# Editing a minibinder against a Campylobacter metallo-beta-lactamase domain protein

The surface this binder covers has two main parts: an exposed beta strand near the target's N-terminus, with an acidic loop leading into it, and the end of a nearby helix, followed by a lysine-bearing loop. The target is a metallo-beta-lactamase domain-containing protein from Campylobacter, and the binder is a 74-residue miniprotein.

Target sequence: MKKSLLSLALFCTLAFCADDEVVSKQNDQVWIGAMGGCKLYVFSLKTTDAPVDKLIAKDEAQKELVANTKNLPNKHNVMFAKCDDYTALIDSGYEDSLEVLKYDLQTFGKIKPEDLTYVIITHAHPDHIGGLIDGGKKTFKNAKLFIDEKEWDYWMKGKDERTKEILSLYKDDKSFFDHKKPLFDGALKIMAIPAYGHTPGHNMISFESDNDKIIFIADLLHVLAVQEVEPSISITYDIDPAQAAKTREKVLDGLEDETTKIVGAHMPYKSPITLPE

Starting binder: MSKETELKYVAKAKELLGVPGKFDKIVVIDDPTFDGEFLLVNLTYKGKFYQYEYKLNESDDPDDKLVEFYSMDQ

Structure prediction before any mutation:
């Protein structure tokens, strides 16, 4: 302790650090863990208010719940797996958060965009595919894209021209999910799990090895404090709010095991949590 | 972490890298994912990114703590 003060002063007086500006940060945007011989990451790319005004409360009890619940802001999370033989990014954020995503990949993931092997898309809303495009070109020029066929077909047949443009960059380097087996070989089992309703081909992504399990629930919920209490409350972002509510109810009922942790794309936390919190 | 302690790790990272002159950018990140177990010293020098990762322990000596070095062209 005492010698560190003298050593620092000595280095500074030798003019090695006098002219350089040192920016100090506390890491509040990335969670890092390990599973199945891989590193797992949650990147929080953006923070916004919880979209309480977009919840669909149908009766007086639900309206009272919404009005009386205190909500933390949402972190907008994506996940990244770094394994010996591949790297996989799960969702990519908004277009305007691409520089944050690149920074997190470089600083914490220790890769460049061209080193990404796979990109896995839970659904194709703008805040999940926005990082796939950079100045009109693929951000991840060497990556294969994985997506649900129902999701691809829905958007490619639709009228959202920006979404079609972004997805089309990967049309020759894509695969559709096979929900019956892990996406990749290895000790870490990454599975796409159908979770339809929010969009026609919305999926959760599970990560499992031995007795450890994390589920990236994507957009299963958007206002944790309300929707974990009353899963039947959907949100105006849902393409099929009734189906989204049924899916949410089923998934949350299945999560009473405290050994399974979740990460949400729109959650107050960067870190995996158990429900109920 | 104190500024004084951060500058100690920066000075060590500069020494290990061993290049002359001014850096484009120096960023120190305390990694609270492990409650301050890791410190990242990021140095950008002539367009190349360098990172020294330290595991924080009971020792005050940065030489005992270096766990990873990483570099990348920009």
């Amino acid at each position: 302790m005492k010698k560190s003060l003298l050593s620092l002063a000595l280095f500074c007086t030798l003019a090695f650090c006098a002219d350089d500006e040192v920016v100090s940060k506390q890491n509040d945007q990335v969670w890092i863990g390990a599973m199945g011989g891989c590193k797992l990451y949650v990147f929080s790319l953006k923070t916004t208010d919880a979209p309480v005004d977009k919840l669909i409360a149908k009766d007086e009890a639900q309206k009272e719940l919404v009005a009386n619940t205190k909500n933390l802001p949402n972190k907008h999370n994506v996940m990244f797996a770094k394994c010996d033989d591949y790297t996989a990014l799960i969702d990519s954020g908004y277009e305007d958060s691409l520089e944050v995503l690149k920074y997190d990949l470089q600083t914490f993931g220790k890769i460049k965009p061209e080193d990404l092997t796979y990109v896995i898309i839970t659904h194709a809303h703008p805040d999940h595919i926005g990082g796939l495009i950079d100045g009109g070109k693929k951000t991840f020029k060497n990556a294969k894209l994985f997506i649900d066929e129902k999701e691809w077909d829905y958007w490619m047949k639709g009228k959202d021209e920006r979404t079609k443009e972004i997805l089309s960059l990967y049309k020759d380097d894509k695969s559709f999910f096979d929900h019956k087996k892990p996406l990749f070989d290895g000790a870490l089992k990454i599975m796409a799990i159908p979770a339809y309703g929010h969009t026609p081909g919305h999926n959760m992504i599970s990560f499992e090895s031995d007795n450890d399990k994390i589920i990236f629930i994507a957009d299963l919920l958007h206002v944790l404090a309300v929707q974990e209490v009353e899963p039947s409350i959907s949100i105006t972002y849902d393409i099929d709010p009734a189906q989204a509510a049924k899916t949410r109810e089923k998934v949350l009922d299945g999560l009473e095991d405290e050994t399974t942790k979740i990460v949400g794309a729109h959650m107050p936390y960067k870190s995996p949590i158990t429900l109920p919190e | 972490m104190s500024k004084e302690t951060e500058l100690k790790y920066v000075a060590k990272a500069k020494e290990l890298l061993g290049v002359p002159g001014k850096f484009d950018k120096i960023v120190v990140i305390d990694d609270p994912t492990f409650d301050g177990e890791f410190l990242l010293v990021n140095l950008t020098y002539k367009g190349k990114f360098y990172q020294y990762e330290y595991k924080l322990n009971e020792s005050d000596d940065p030489d005992d703590k270096l766990v990873e070095f990483y570099s990348m062209d920009q």

The structures and effects on binding described here are a prediction model's best guesses, and none has been measured.

In the starting design, the binder's first strand pairs with the target's strand around V23 to N27, while its first helix lies against the target's D20, V22 and S24. The rest of the binder's sheet faces the target from Q106 to K112.

## F23V/Q51I

The binder's F23 sits in a loop, resting against the target's D20 and hydrogen bonding to it through the backbone. Q51, on the third strand, hydrogen bonds to the backbone of the target's T107. Due to F23V/Q51I, the predicted interaction is undermined.

The model cannot place this mutant with confidence. Isoleucine has no polar group to continue the bond to T107, and valine offers much less surface than phenylalanine, so either edit could be responsible.

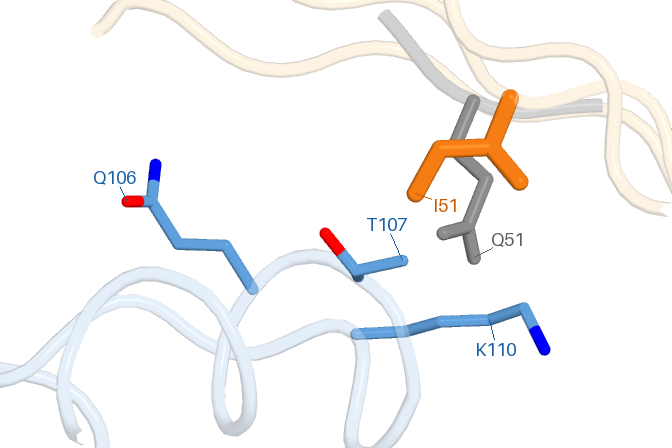
Q51I beside the target's Q106, T107 and K110, with the old side chain in gray, the new one in orange and target residues in blue. Here and below, any dashes link polar atoms that lie close in one sampled model; the text goes by what most predictions agree on, which may be fewer bonds.

## Q51L/D60N

Here Q51L/D60N is examined, again replacing the glutamine that reaches T107, along with a loop aspartate that has no steady contact with the target. Predicted binding is diminished, and the starting design stays in front.

No reliable pose emerges. Both hydrophobic replacements for Q51 remove its hydrogen bond, which suggests a polar side chain belongs here, although neither is tested alone.

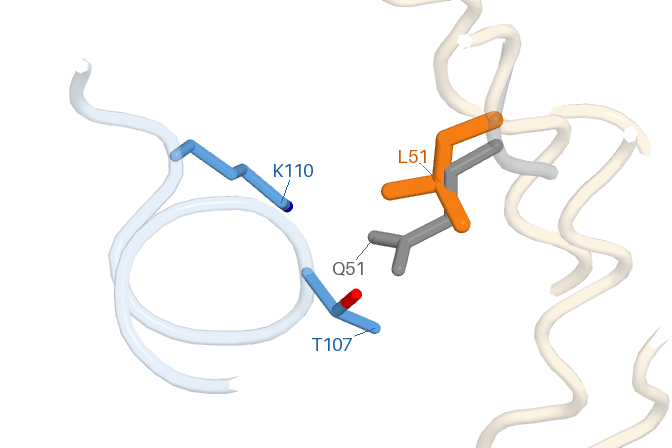
Q51L with the target's T107 and K110.

## K22Y/I29G

The binder's K22 only grazes the target's D19 and D20, while I29, in the pairing strand, lies against the target's N27 and F108. With K22Y/I29G, the mutant is predicted to underperform the best design so far by a wide margin.

Its position on the target becomes uncertain. Glycine removes a hydrophobic side chain and tends to loosen a beta strand, and tyrosine takes away a positive charge beside an acidic loop. Both are plausible costs.

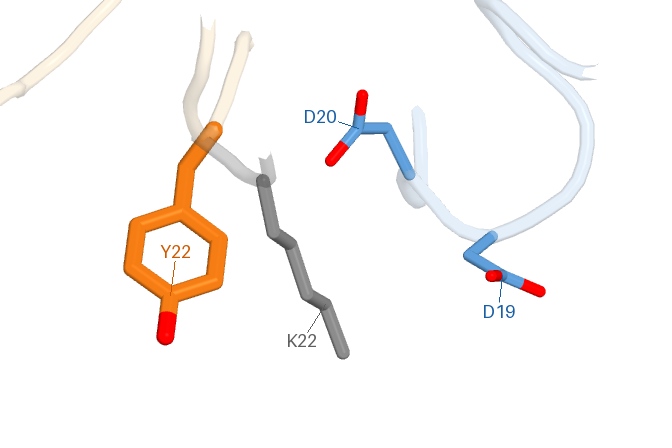
K22Y near the target's D19 and D20, with the mutant laid onto the earlier design's pose.

## K3E/F34E

K3, in the binder's first helix, hydrogen bonds to the target's S24 and the backbone of V22. F34, in the loop after the pairing strand, leans on the target's I32. Per the model, K3E/F34E probably boosts affinity, and both edits are carried forward.

Neither glutamate makes a steady contact with the target in this mutant, so the contacts do not explain the gain. The original interactions at these positions appear to be dispensable.

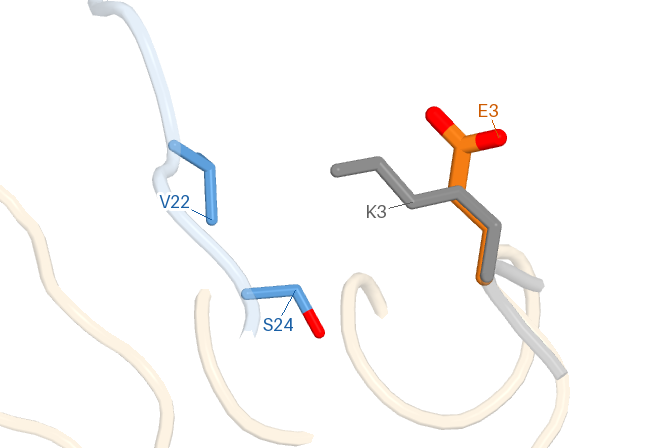
K3E with the target's V22 and S24.

## F49I/E68G

On the binder's third strand, F49 lies against the target's Q106. On the fourth, E68 meets the target's K110, with which it forms a salt bridge in the starting design. Once F49I/E68G is introduced, the binder is predicted to become much weaker.

The model finds no convincing arrangement for the complex. The mutant loses an aromatic face and a charge complementary to K110, and it puts another glycine into a strand, so the blame cannot be assigned to one edit.

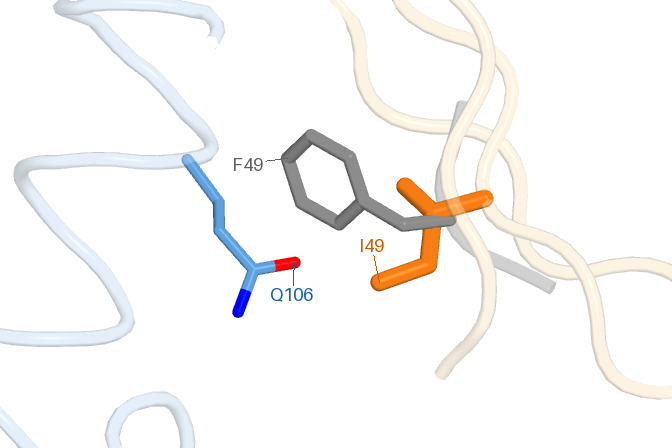
F49I next to the target's Q106.

## F23D/Y70W

This mutant changes F23, the contact with the target's D20, and Y70, which lies along the target's K110 and hydrogen bonds to its backbone. If F23D/Y70W goes ahead, the best design so far is expected to remain by far the better binder.

Again there is no dependable pose. Aspartate at position 23 would bring a negative charge up to an acidic loop, a likely source of repulsion, though this mutant alone cannot clear the tryptophan.

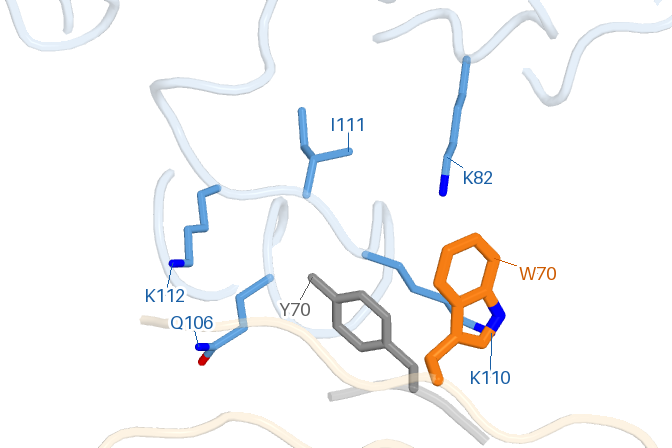
Y70W among the target's K82, Q106, K110, I111 and K112, with the mutant superimposed on the earlier design's pose.

## F23H/F49R

These edits replace the binder's phenylalanines that rest on the target's D20 and Q106. Due to F23H/F49R, the modelled interaction is severely undermined.

The mutant has no well-defined placement. Histidine keeps a ring but is smaller and more polar, while arginine is flexible and adds positive charge near the target's lysine-bearing loop. Either may be a poor substitute for a hydrophobic ring.

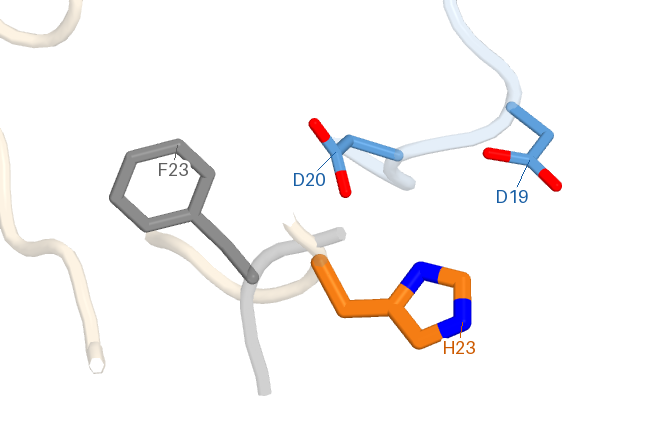
F23H near the target's D19 and D20, shown on the earlier design's pose.

## F23N

Here F23N is examined alone, changing only the residue that rests on the target's D20 and bonds to it through the backbone. Predicted binding is greatly diminished.

The model again fails to settle on a pose, and this time the cause is isolated. Asparagine could make the same backbone bond, so the side chain is probably what matters. The large hydrophobic ring may hold the binder's loop in shape as well as covering D20, which would also fit the losses in the valine, aspartate and histidine mutants.

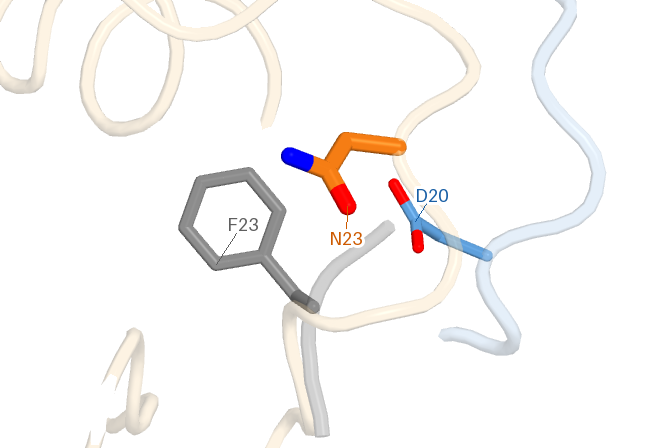
F23N beside the target's D20, with the mutant overlaid on the earlier design's pose.

## Y70W/M72Q

Both positions lie on the binder's fourth strand, where Y70 contacts the target's K110 and M72 touches Q106, I111 and K112. With Y70W/M72Q, the mutant is predicted to perform like the best design so far, and it is not kept.

W70 retains the hydrogen bond to the K110 backbone and spreads onto Q106 and I111. Q72 keeps Q106 and K112 but leaves I111. Since tryptophan can be accommodated, the earlier F23D/Y70W loss probably comes from F23D.

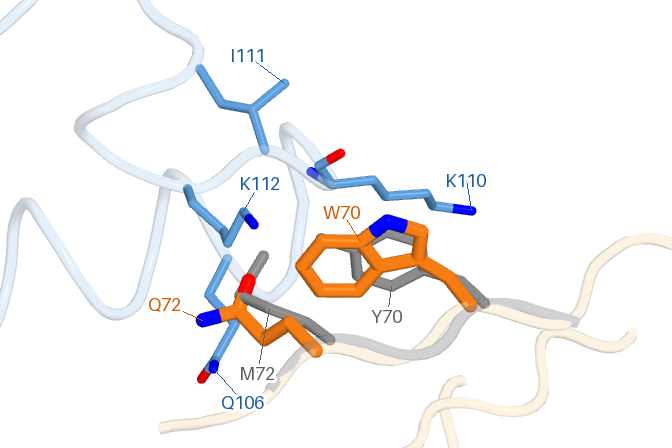
Y70W and M72Q with the target's Q106, K110, I111 and K112.

## D30K/Q74S

The binder's D30 makes backbone hydrogen bonds with the target's K25 and N27, and its terminal Q74 just brushes Q106. Per the model, D30K/Q74S probably does not alter affinity, so neither edit is retained.

K30 preserves the strand pairing and adds contact with the target's Q26. S74 makes no lasting contact, and M72 slips off I111. Position 30 seems to tolerate charge reversal, perhaps because its hydrogen bonds come from the backbone.

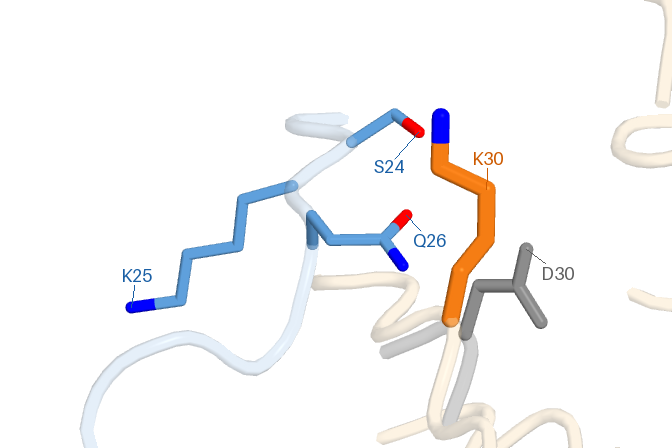
D30K alongside the target's S24, K25 and Q26.

## D30Y/M72Q

This mutant revisits D30, paired with the target's K25 and N27, and M72, which touches Q106, I111 and K112. Once D30Y/M72Q is introduced, the binder is predicted to become tighter, and it takes over as the best design so far.

Y30 keeps the backbone bonds and rests on Q26, while Q72 stays on Q106 and K112. Elsewhere, the binder's Q51 gains a hydrogen bond to K110, and its V10 leaves the target's V22. Tyrosine suits beta strands and may steady the pairing, but lysine also reached Q26 without a gain, and neither edit here is isolated.

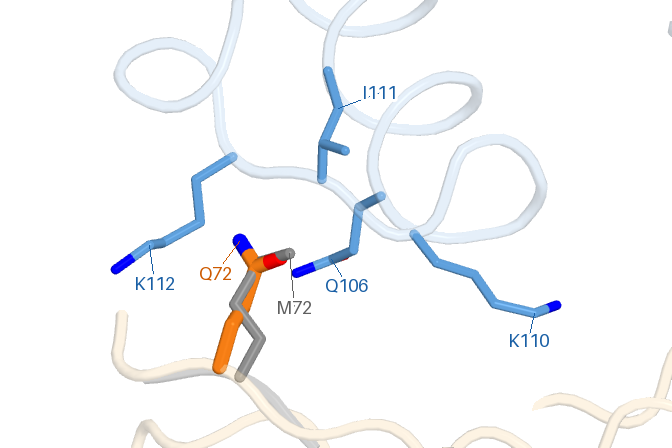
M72Q with the target's Q106, K110, I111 and K112.

## E6I

E6, in the binder's first helix, hydrogen bonds to the target's S24. If E6I goes ahead, the best design so far is expected to be roughly matched, so glutamate stays.

I6 only skims V22 and S24, while V10 regains its contact with V22. The hydrogen bond may be worth little, or the restored hydrophobic contact may offset its loss.

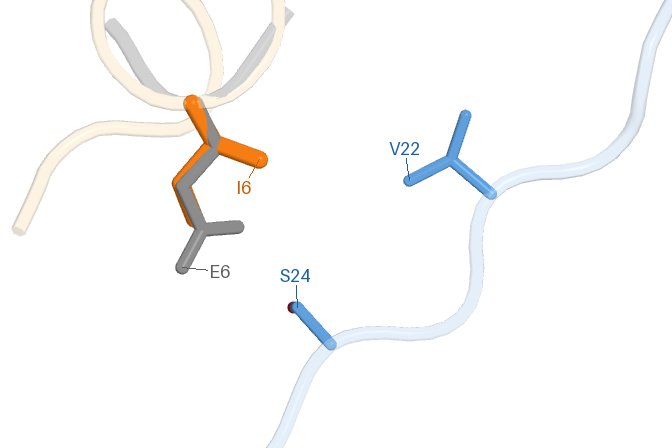
E6I facing the target's V22 and S24.

## D31N

The binder's D31, toward the end of the pairing strand, lies against the target's N27 and hydrogen bonds to it. Due to D31N, the predicted interaction is reinforced, and the edit is carried forward.

N31 keeps that hydrogen bond and now touches the target's F108, which I29 relinquishes. Further along, the binder's T33 settles on I32, and E34 rests on W31 and hydrogen bonds to it. A neutral amide is probably easier than a carboxylate to place beside a hydrophobic ring, which may let this end of the strand sit closer.

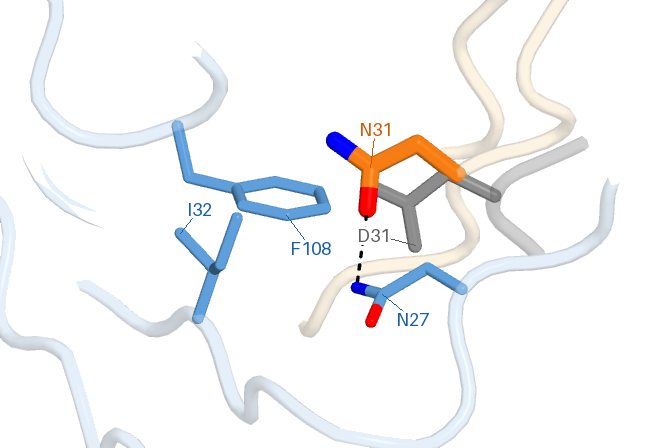
D31N with the target's N27, I32 and F108.

## E3P/I29V

In the best design so far, the binder's E3 touches the target's L8, and I29 lies on N27. Here E3P/I29V is examined. Predicted binding is essentially unaffected, and the edits are set aside.

P3 has no persistent contact, while V29 reaches both N27 and F108. E34 loses its packing against W31 and a backbone bond to I32. Valine, unlike the earlier glycine, keeps a branched hydrophobic side chain that favors a strand, which may be enough at position 29.

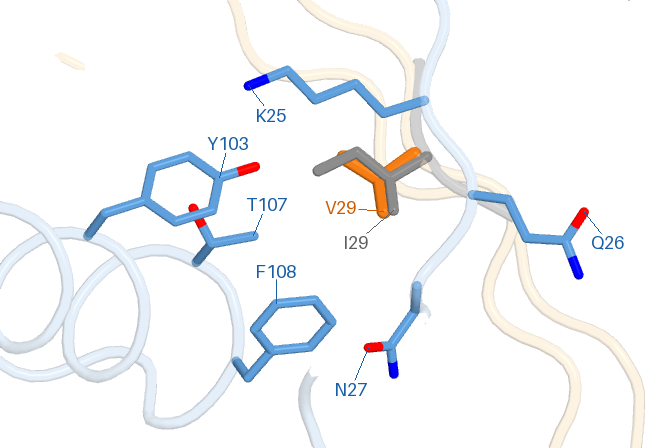
I29V among the target's K25, Q26, N27, Y103, T107 and F108.

## Y70W/Q72M

Y70 now lies on the target's K110 and I111 and hydrogen bonds to the backbone of K112, while Q72 touches Q106 and K112. With Y70W/Q72M, the mutant is predicted to perform about as well as the best design so far, which stays unchanged.

W70 adds Q106 but lacks the bond to K112, and M72 touches the same residues as glutamine. This patch seems to accept either ring at 70 and either long, neutral side chain at 72.

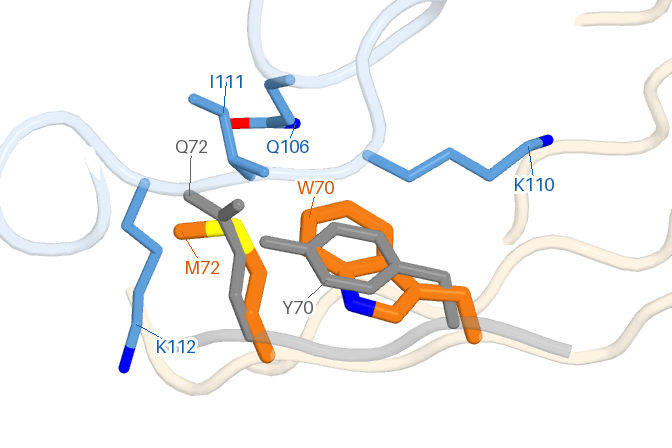
Y70W and Q72M against the target's Q106, K110, I111 and K112.

## What this target wants from a binder

The best design overall carries K3E/D30Y/D31N/F34E/M72Q. It is predicted to bind far better than the starting design, with a confidently modelled interface.

Final binder: MSEETELKYVAKAKELLGVPGKFDKIVVIYNPTEDGEFLLVNLTYKGKFYQYEYKLNESDDPDDKLVEFYSQDQ

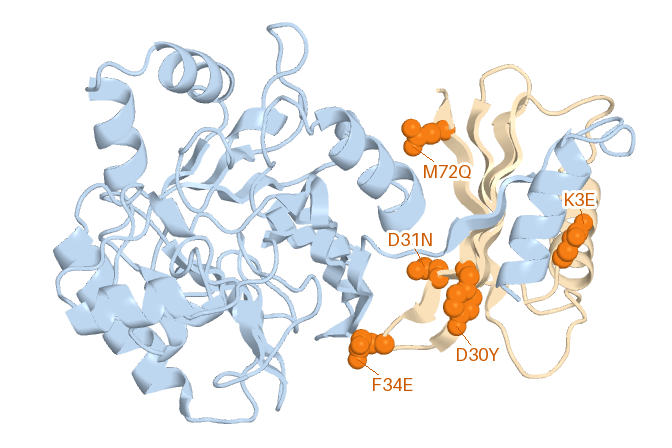
The whole final complex, with the target in pale blue, the binder in pale orange and the side chains that differ from the start as orange spheres.

The predictions favor a binder strand whose backbone, at positions 26, 28 and 30, pairs with the target's V23, K25 and N27. Along it, they favor isoleucine or valine at 29 and asparagine over aspartate at 31, between the target's N27 and F108. Tyrosine at 30 and glutamates at 3 and 34 belong to improved designs, but their individual contributions are unresolved.

At the target's acidic loop, the model favors phenylalanine at 23, with the binder's K14 forming a salt bridge to D20. Over the target's Q106 to K112, the favored design has aromatic rings at 49 and 70, a hydrogen-bonding glutamine at 51, glutamates at 53 and 68 near K110, and a long neutral side chain at 72. Positions 3 and 6 appear more forgiving.

The clearest thing to avoid is a smaller or polar replacement for F23. Glycine in the contacting strands, hydrophobic replacements for Q51 and loss of the F49 ring also accompany weaker predicted binding, though each is seen only alongside another edit.